# Nanobody variants against an Actinophytocola anti-anti-sigma factor

Target sequence: MSRNTRRAVVRRESAHQHFSVLQIHERDDLEKIHPIGEIDLYTAPMLRDAIADTERRQVPNVLVDMSEVPFLALVGVQVLREANERSTDEHRRLALVAPTHPVRRVLTLTEVTDELEIYVTLPNAMSALTRV

Starting nanobody, numbered sequentially along the chain: QVKLEESGGGSVQTGGSLRLTCAASGRTDSVYLMGWFRQAPGKEREFVSGIMLRRGNTGYADSVKGRFTISRDNAKNTVDLQMNSLKPEDTAIYYCAAFNPPAWSTDEDDYDYWGQGTQVTVSS

All structures and binding effects described here are inferred by computation, not observed in experiments.

## CDR3 and the target strand

The starting design is the first incumbent. Its CDR3 residue Pro102 rests against target Thr108 and Thr113, and Ala103 against Ile118 in a target strand. Pro102→Ala + Ala103→Leu probably makes a much worse binder. No reliable binding mode emerges. Lost proline packing or crowding by leucine could be responsible.

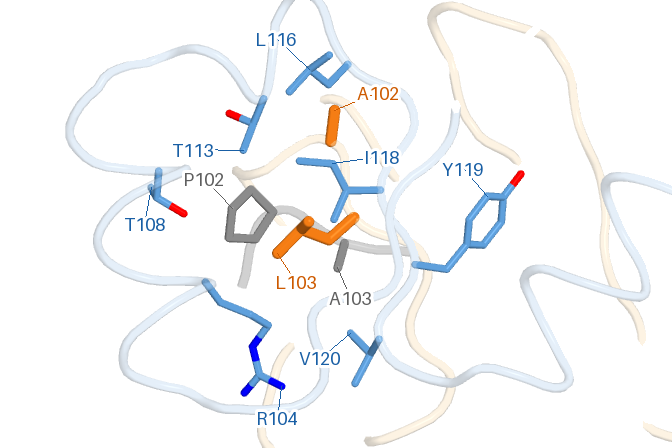
Pro102→Ala + Ala103→Leu near target Thr108, Thr113 and Ile118, with old side chains in gray, new ones in orange and target residues in blue. Throughout, dashed lines are the polar contacts of just the one model drawn; the text counts only contacts that most of the models share.

Pro101→Gln + Ala103→Ile alters the binder proline lying against Arg104 of a target helix, along with the alanine at Ile118. If the binder takes on this pair, its engagement with the target will likely be impaired. Its placement becomes uncertain. Branched isoleucine may fit poorly beside the strand, although glutamine could also contribute.

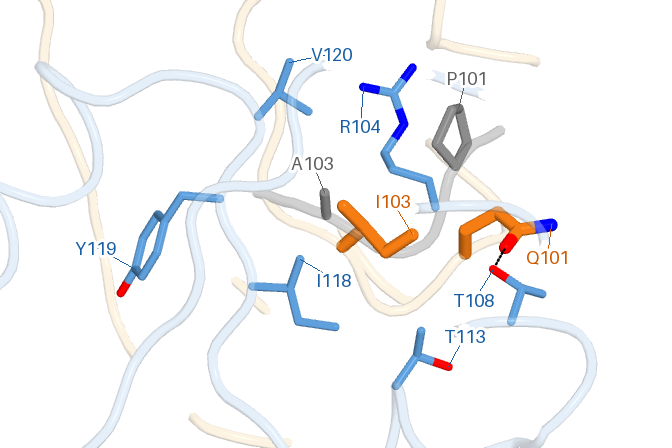
Pro101→Gln + Ala103→Ile near target Arg104 and Ile118.

Binder Trp104 forms backbone-to-backbone hydrogen bonds with target Ile118 and Val120 and leans on Tyr119. For the Pro102→Gln + Trp104→Leu variant, which also replaces the proline at target Thr108 and Thr113, predicted affinity declines sharply. The complex is poorly defined. Leucine retains the same backbone groups but lacks an aromatic face, while glutamine brings a polar amide to a packing position.

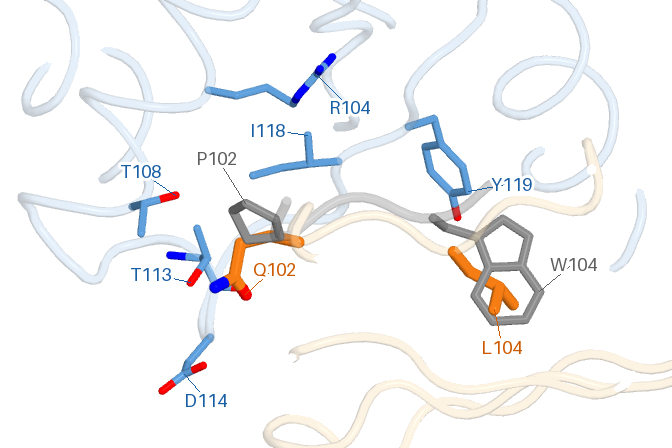
Pro102→Gln + Trp104→Leu, laid onto the incumbent's pose, near target Thr108, Thr113 and Tyr119.

Phe99→Trp + Trp104→Leu changes the CDR3 rings that contact target Val120 and Tyr119, respectively. If both mutations are applied, binding is expected to go down steeply. No dependable arrangement is found, and the effect of enlarging one ring cannot be separated from that of removing the other.

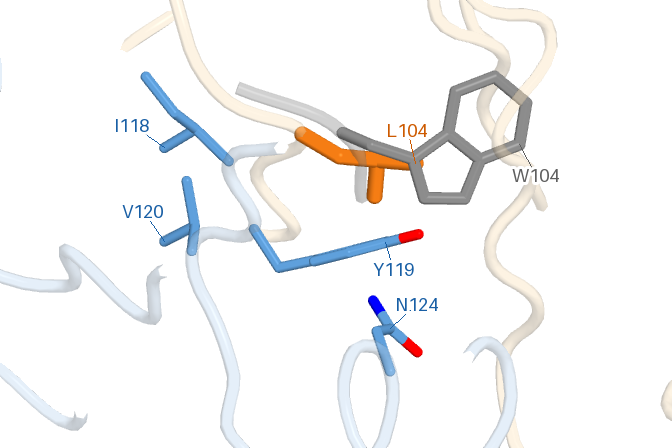
Trp104→Leu in the Phe99→Trp + Trp104→Leu variant, near target Ile118, Tyr119 and Val120.

Ala103→Trp + Trp104→Leu shifts the tryptophan one place along CDR3, from the position at target Tyr119 to the one at Ile118. What this produces is much weaker predicted binding, without a trustworthy docking geometry. Neighboring side chains in an extended backbone point in opposite directions, so the relocated ring probably cannot replace the original.

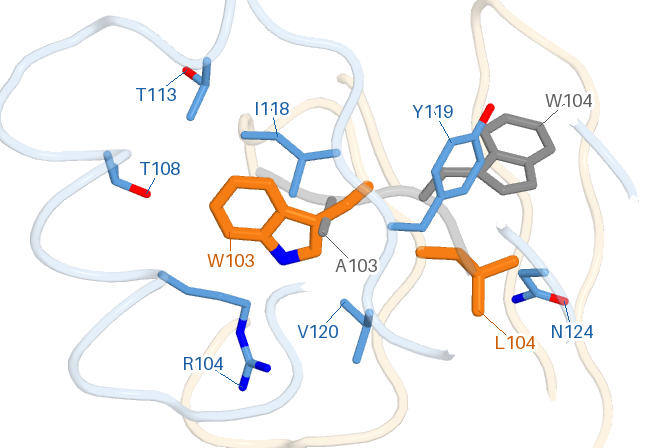
Ala103→Trp + Trp104→Leu near target Ile118, Tyr119 and Val120.

## CDR1, CDR2 and the flanking CDR3 contacts

In CDR2, Arg55 lies against Asp114 of a target loop, while CDR3 Ala103 meets Ile118. Arg55→Gly + Ala103→His is predicted to give a far worse binder, one that cannot be placed with confidence. Removing a positive charge near an acidic loop and adding bulk beside the strand are both plausible causes.

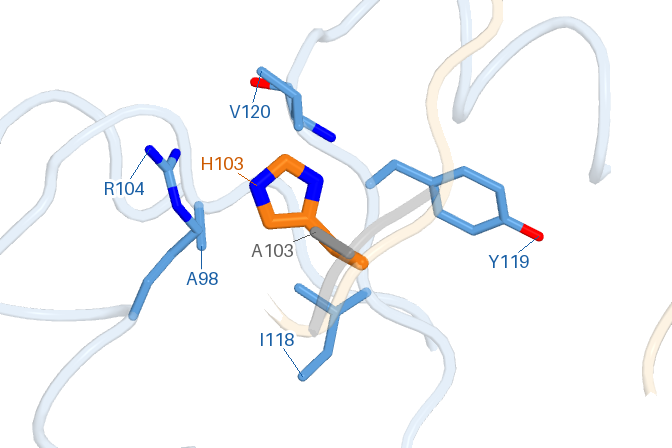
Ala103→His in the Arg55→Gly + Ala103→His variant, laid onto the incumbent's pose, near target Arg104 and Ile118.

Phe99→Trp, now on its own, enlarges the binder ring touching target Val120. The result is probably a much worse binder, again with no well-defined complex. The larger indole may not fit where phenylalanine does. This mutation could therefore account for the earlier loss with Phe99→Trp + Trp104→Leu, which says little about the leucine.

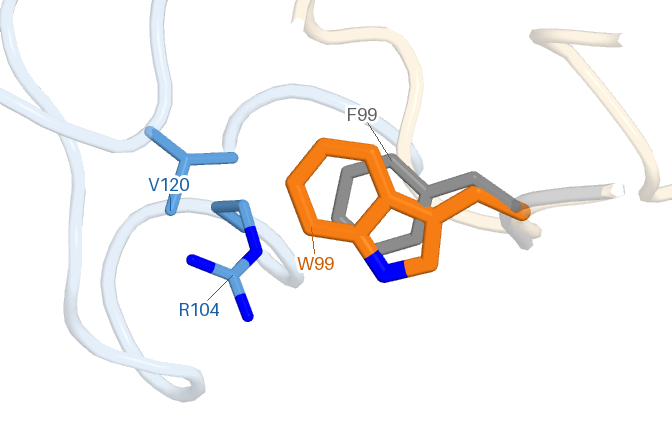
Phe99→Trp, laid onto the incumbent's pose, near target Arg104 and Val120.

CDR1 Tyr32 and CDR3 Pro102 both contact target Thr108, and the proline also reaches Thr113. If the binder takes on Tyr32→Lys + Pro102→Leu, its engagement will likely be severely impaired. Its orientation is left unresolved. Flexible, charged lysine may be a poor substitute for a packing ring, or leucine may have the wrong shape for this site.

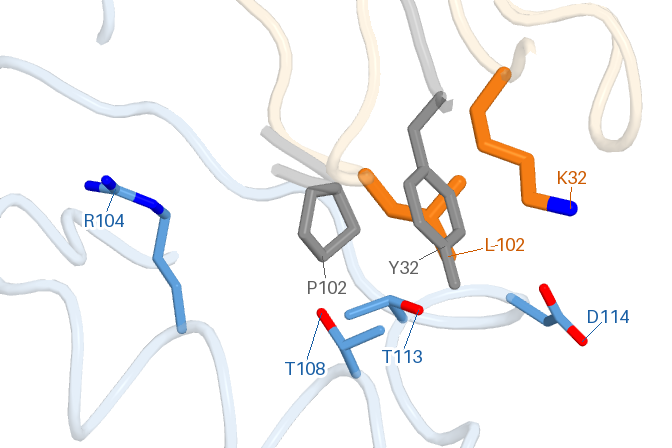
Tyr32→Lys + Pro102→Leu near target Thr108 and Thr113.

Tyr32→Gln + Arg54→His replaces the CDR1 ring at target Thr108 and a CDR2 arginine at Asp114. For this variant, computed affinity declines, and no convincing pose is obtained. Glutamine offers less flat surface than tyrosine, and histidine, shorter and mostly neutral, probably complements aspartate less well than arginine. The starting design remains the incumbent.

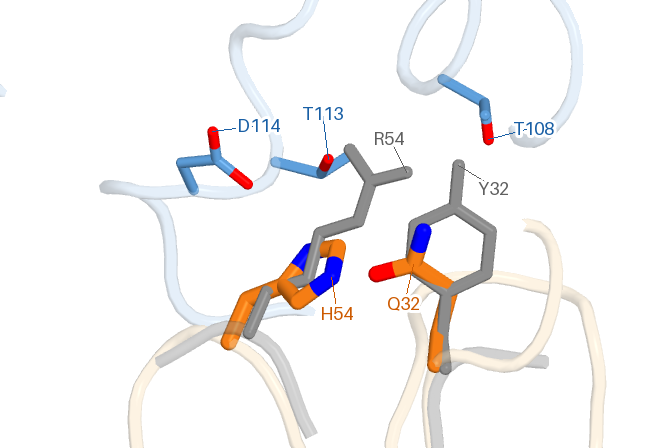
Tyr32→Gln + Arg54→His near target Thr108, Thr113 and Asp114.

## CDR3 between the target helix and strand

Pro101→Glu + Ala103→Gly revisits the binder residues resting on target Arg104 and Ile118. If this pair is applied, binding is predicted to go up greatly, and the variant becomes the incumbent.

Glu101 forms a salt bridge with target Arg104 and a hydrogen bond to target His101, packing against both. Gly103 only grazes Ile118, Tyr119 and Val120, and binder Tyr32 gains contact with Thr113. Charge complementarity is a likely benefit, as neutral glutamine could not form this salt bridge. Glycine may also let the loop settle against the strand, but neither mutation is tested alone.

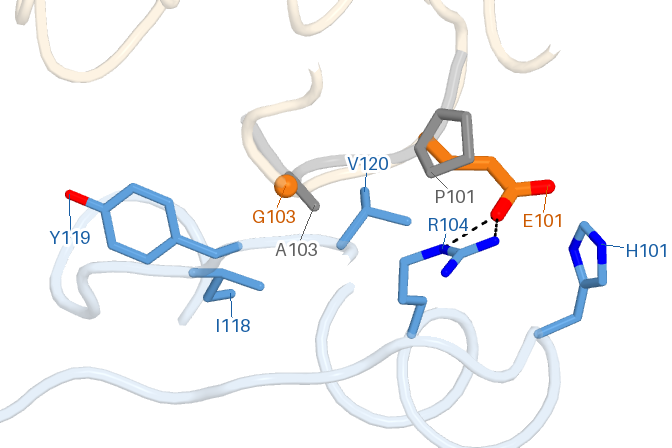
Pro101→Glu + Ala103→Gly near target His101, Arg104 and Ile118.

## CDR2 and the edges of the site

Gly59→Gln adds a side chain at a CDR2 position with no persistent target contact. What it produces is far weaker predicted binding. Gln59 merely brushes target Tyr119 and Ala128, while binder Arg55 loses contact with Glu117 and binder Trp104 with Asn124. The added bulk may displace the binder or disturb a backbone shape that depends on glycine.

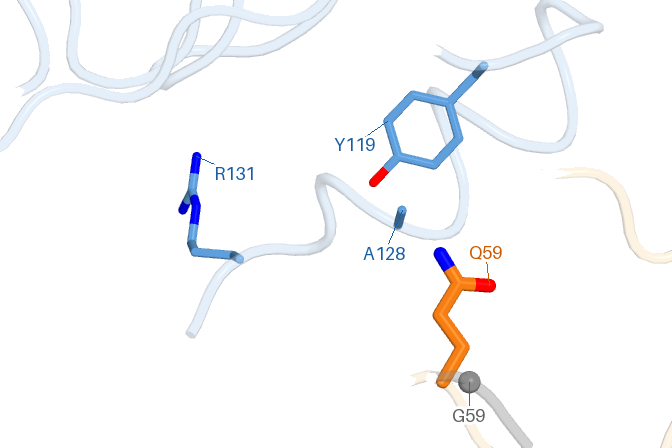
Gly59→Gln near target Tyr119, Ala128 and Arg131.

In the incumbent, Arg55 lies along target Leu116 and Glu117, and CDR3 Ser105 touches Val120. Arg55→Lys + Ser105→Leu is expected to yield a much worse binder. No reliable complex is predicted even though the positive charge is preserved. Arginine's broad guanidinium group may matter, or leucine may crowd Val120.

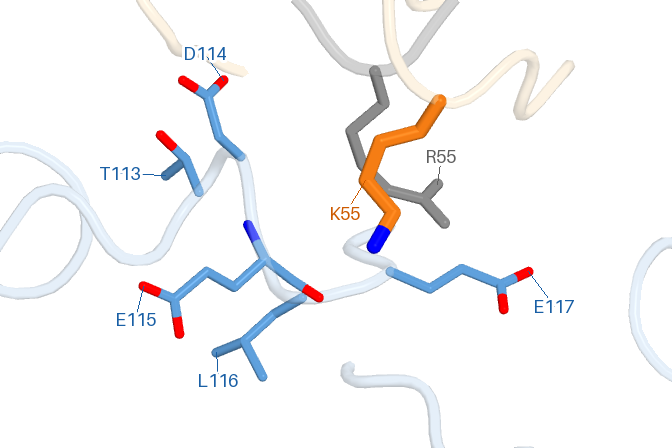
Arg55→Lys in the Arg55→Lys + Ser105→Leu variant, near target Asp114, Leu116 and Glu117.

## CDR3 from target Thr108 to Asn124

Thr106→Ile changes a CDR3 residue that, in the incumbent, only skims Asn124 of a target helix. This probably makes a worse binder. Isoleucine skims the same residue, so the contacts do not explain the decline, although a larger nonpolar group may be ill suited to an asparagine neighbor.

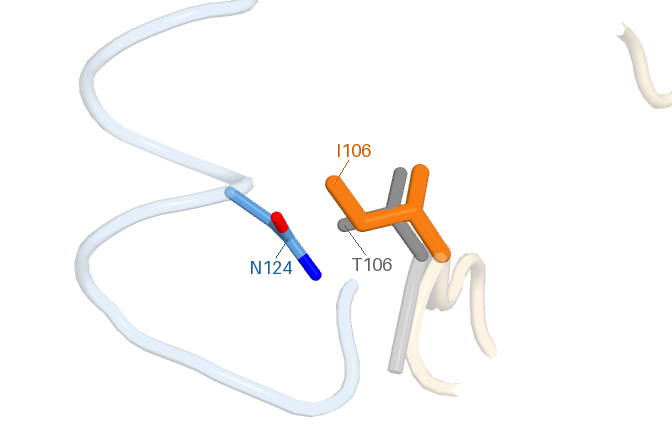
Thr106→Ile near target Asn124.

Gly103→Tyr + Thr106→Ala alters two binder residues that make only light contact, with target Ile118 to Val120 and with Asn124, respectively. With these mutations, engagement will likely be strongly impaired.

Tyr103 packs against target Arg104 and Ile118, the Ala106 backbone hydrogen-bonds to Asn124, and binder Arg55 reaches Glu115. However, binder Glu101 loses its hydrogen bond to His101, Tyr32 leaves Thr113 and Arg54 leaves Asp114. The new ring may wedge the surfaces apart, consistent with the other bulky replacements at position 103, all of which also came with a second mutation.

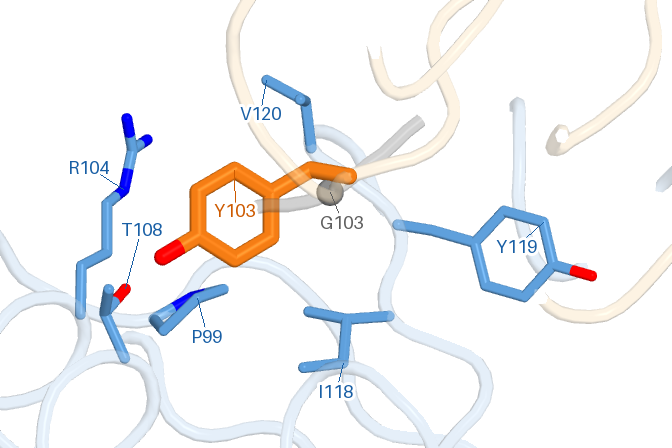
Gly103→Tyr in the Gly103→Tyr + Thr106→Ala variant, near target Arg104 and Ile118.

Binder Pro102 now rests on target Arg104 and Thr113, with Thr106 still at the fringe of Asn124. For the Pro102→Val + Thr106→Ser variant, predicted affinity improves, making it the new incumbent.

Val102 packs among target Leu107, Thr108, Thr113 and Ile118, and its backbone hydrogen-bonds to Thr108. Ser106 hydrogen-bonds to Asn124. These gains appear to outweigh the loss of a salt bridge from binder Arg54 to Asp114 and of Glu101's packing on target Arg104. Compact, branched valine may fit better than the alanine, glutamine or leucine tried earlier, but those had different partner mutations and preceded Glu101 and Gly103. Valine's share of the improvement cannot be separated from serine's.

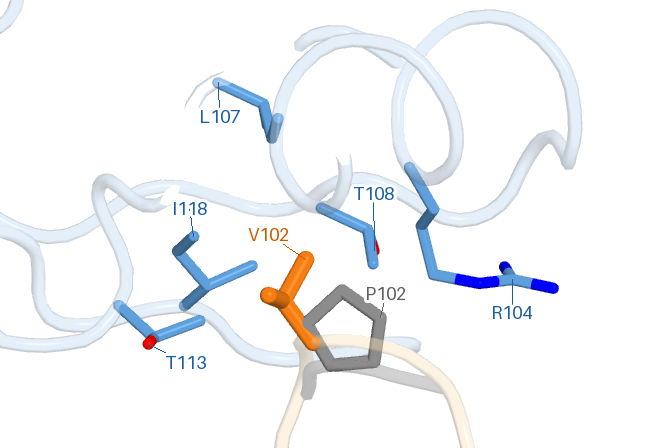
Pro102→Val in the Pro102→Val + Thr106→Ser variant, near target Leu107, Thr108, Thr113 and Ile118.

Binder Trp104 still pairs its backbone with target Ile118 and Val120 and packs against Tyr119 and Asn124. If Trp104→Phe is applied, binding is expected to go up, and the mutation is retained. Phenylalanine preserves all these interactions, and CDR2 Met52 gains contact with Tyr119. The smaller ring may make room for the methionine while keeping the aromatic face that leucine lacks.

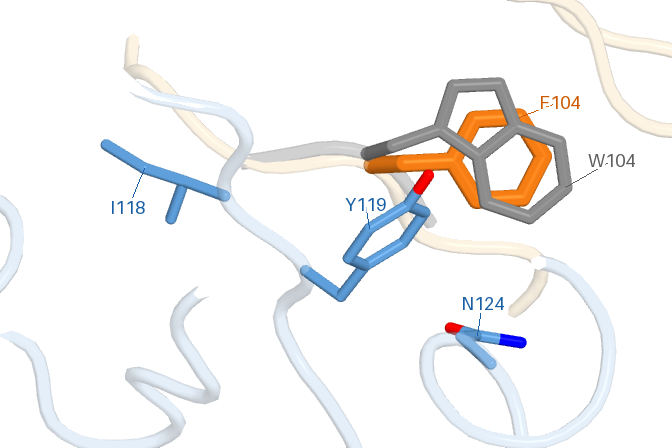
Trp104→Phe near target Ile118, Tyr119 and Asn124.

## The whole interface

The best design carries Pro101→Glu + Pro102→Val + Ala103→Gly + Trp104→Phe + Thr106→Ser. It has a confidently modelled interface and is predicted to bind far better than the starting nanobody.

Final sequence: QVKLEESGGGSVQTGGSLRLTCAASGRTDSVYLMGWFRQAPGKEREFVSGIMLRRGNTGYADSVKGRFTISRDNAKNTVDLQMNSLKPEDTAIYYCAAFNEVGFSSDEDDYDYWGQGTQVTVSS

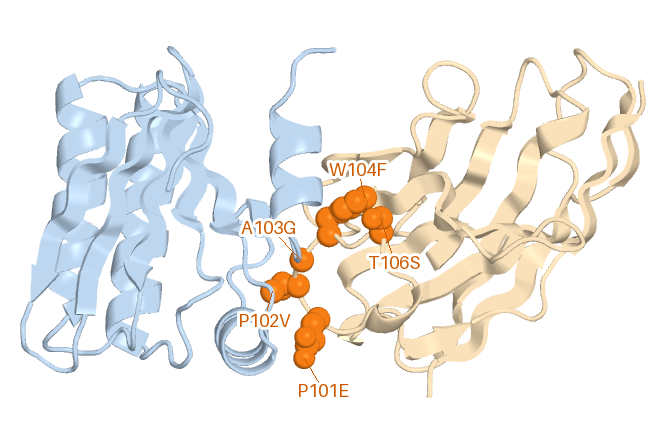
The final complex, with the target in pale blue, the binder in pale orange and side chains that differ from the start as orange spheres.

The predictions favor a CDR3 that pairs its backbone with target Ile118 and Val120 through position 104, where phenylalanine lies against Tyr119. Around this anchor, they favor an acidic residue at binder position 101 for target His101 and Arg104, a compact hydrophobic one at 102 for Leu107, Thr108 and Ile118, glycine at 103, and a small hydrogen-bonding residue at 106 for Asn124. Supporting contacts come from binder Tyr32 at Thr108 and Thr113, Met52 at Tyr119, Phe99 and Ser105 at Val120, and Arg54 and Arg55 along the acidic stretch from Asp114 to Glu117.

The clearest things to avoid, each tested alone, are tryptophan at binder position 99, glutamine at 59 and isoleucine at 106. Paired mutations also argue, less directly, against bulk at 103 or 105, leucine at 104, and replacing Tyr32 or the CDR2 arginines. Overall, the predictions favor close backbone pairing, matched charge and modestly sized side chains over added bulk.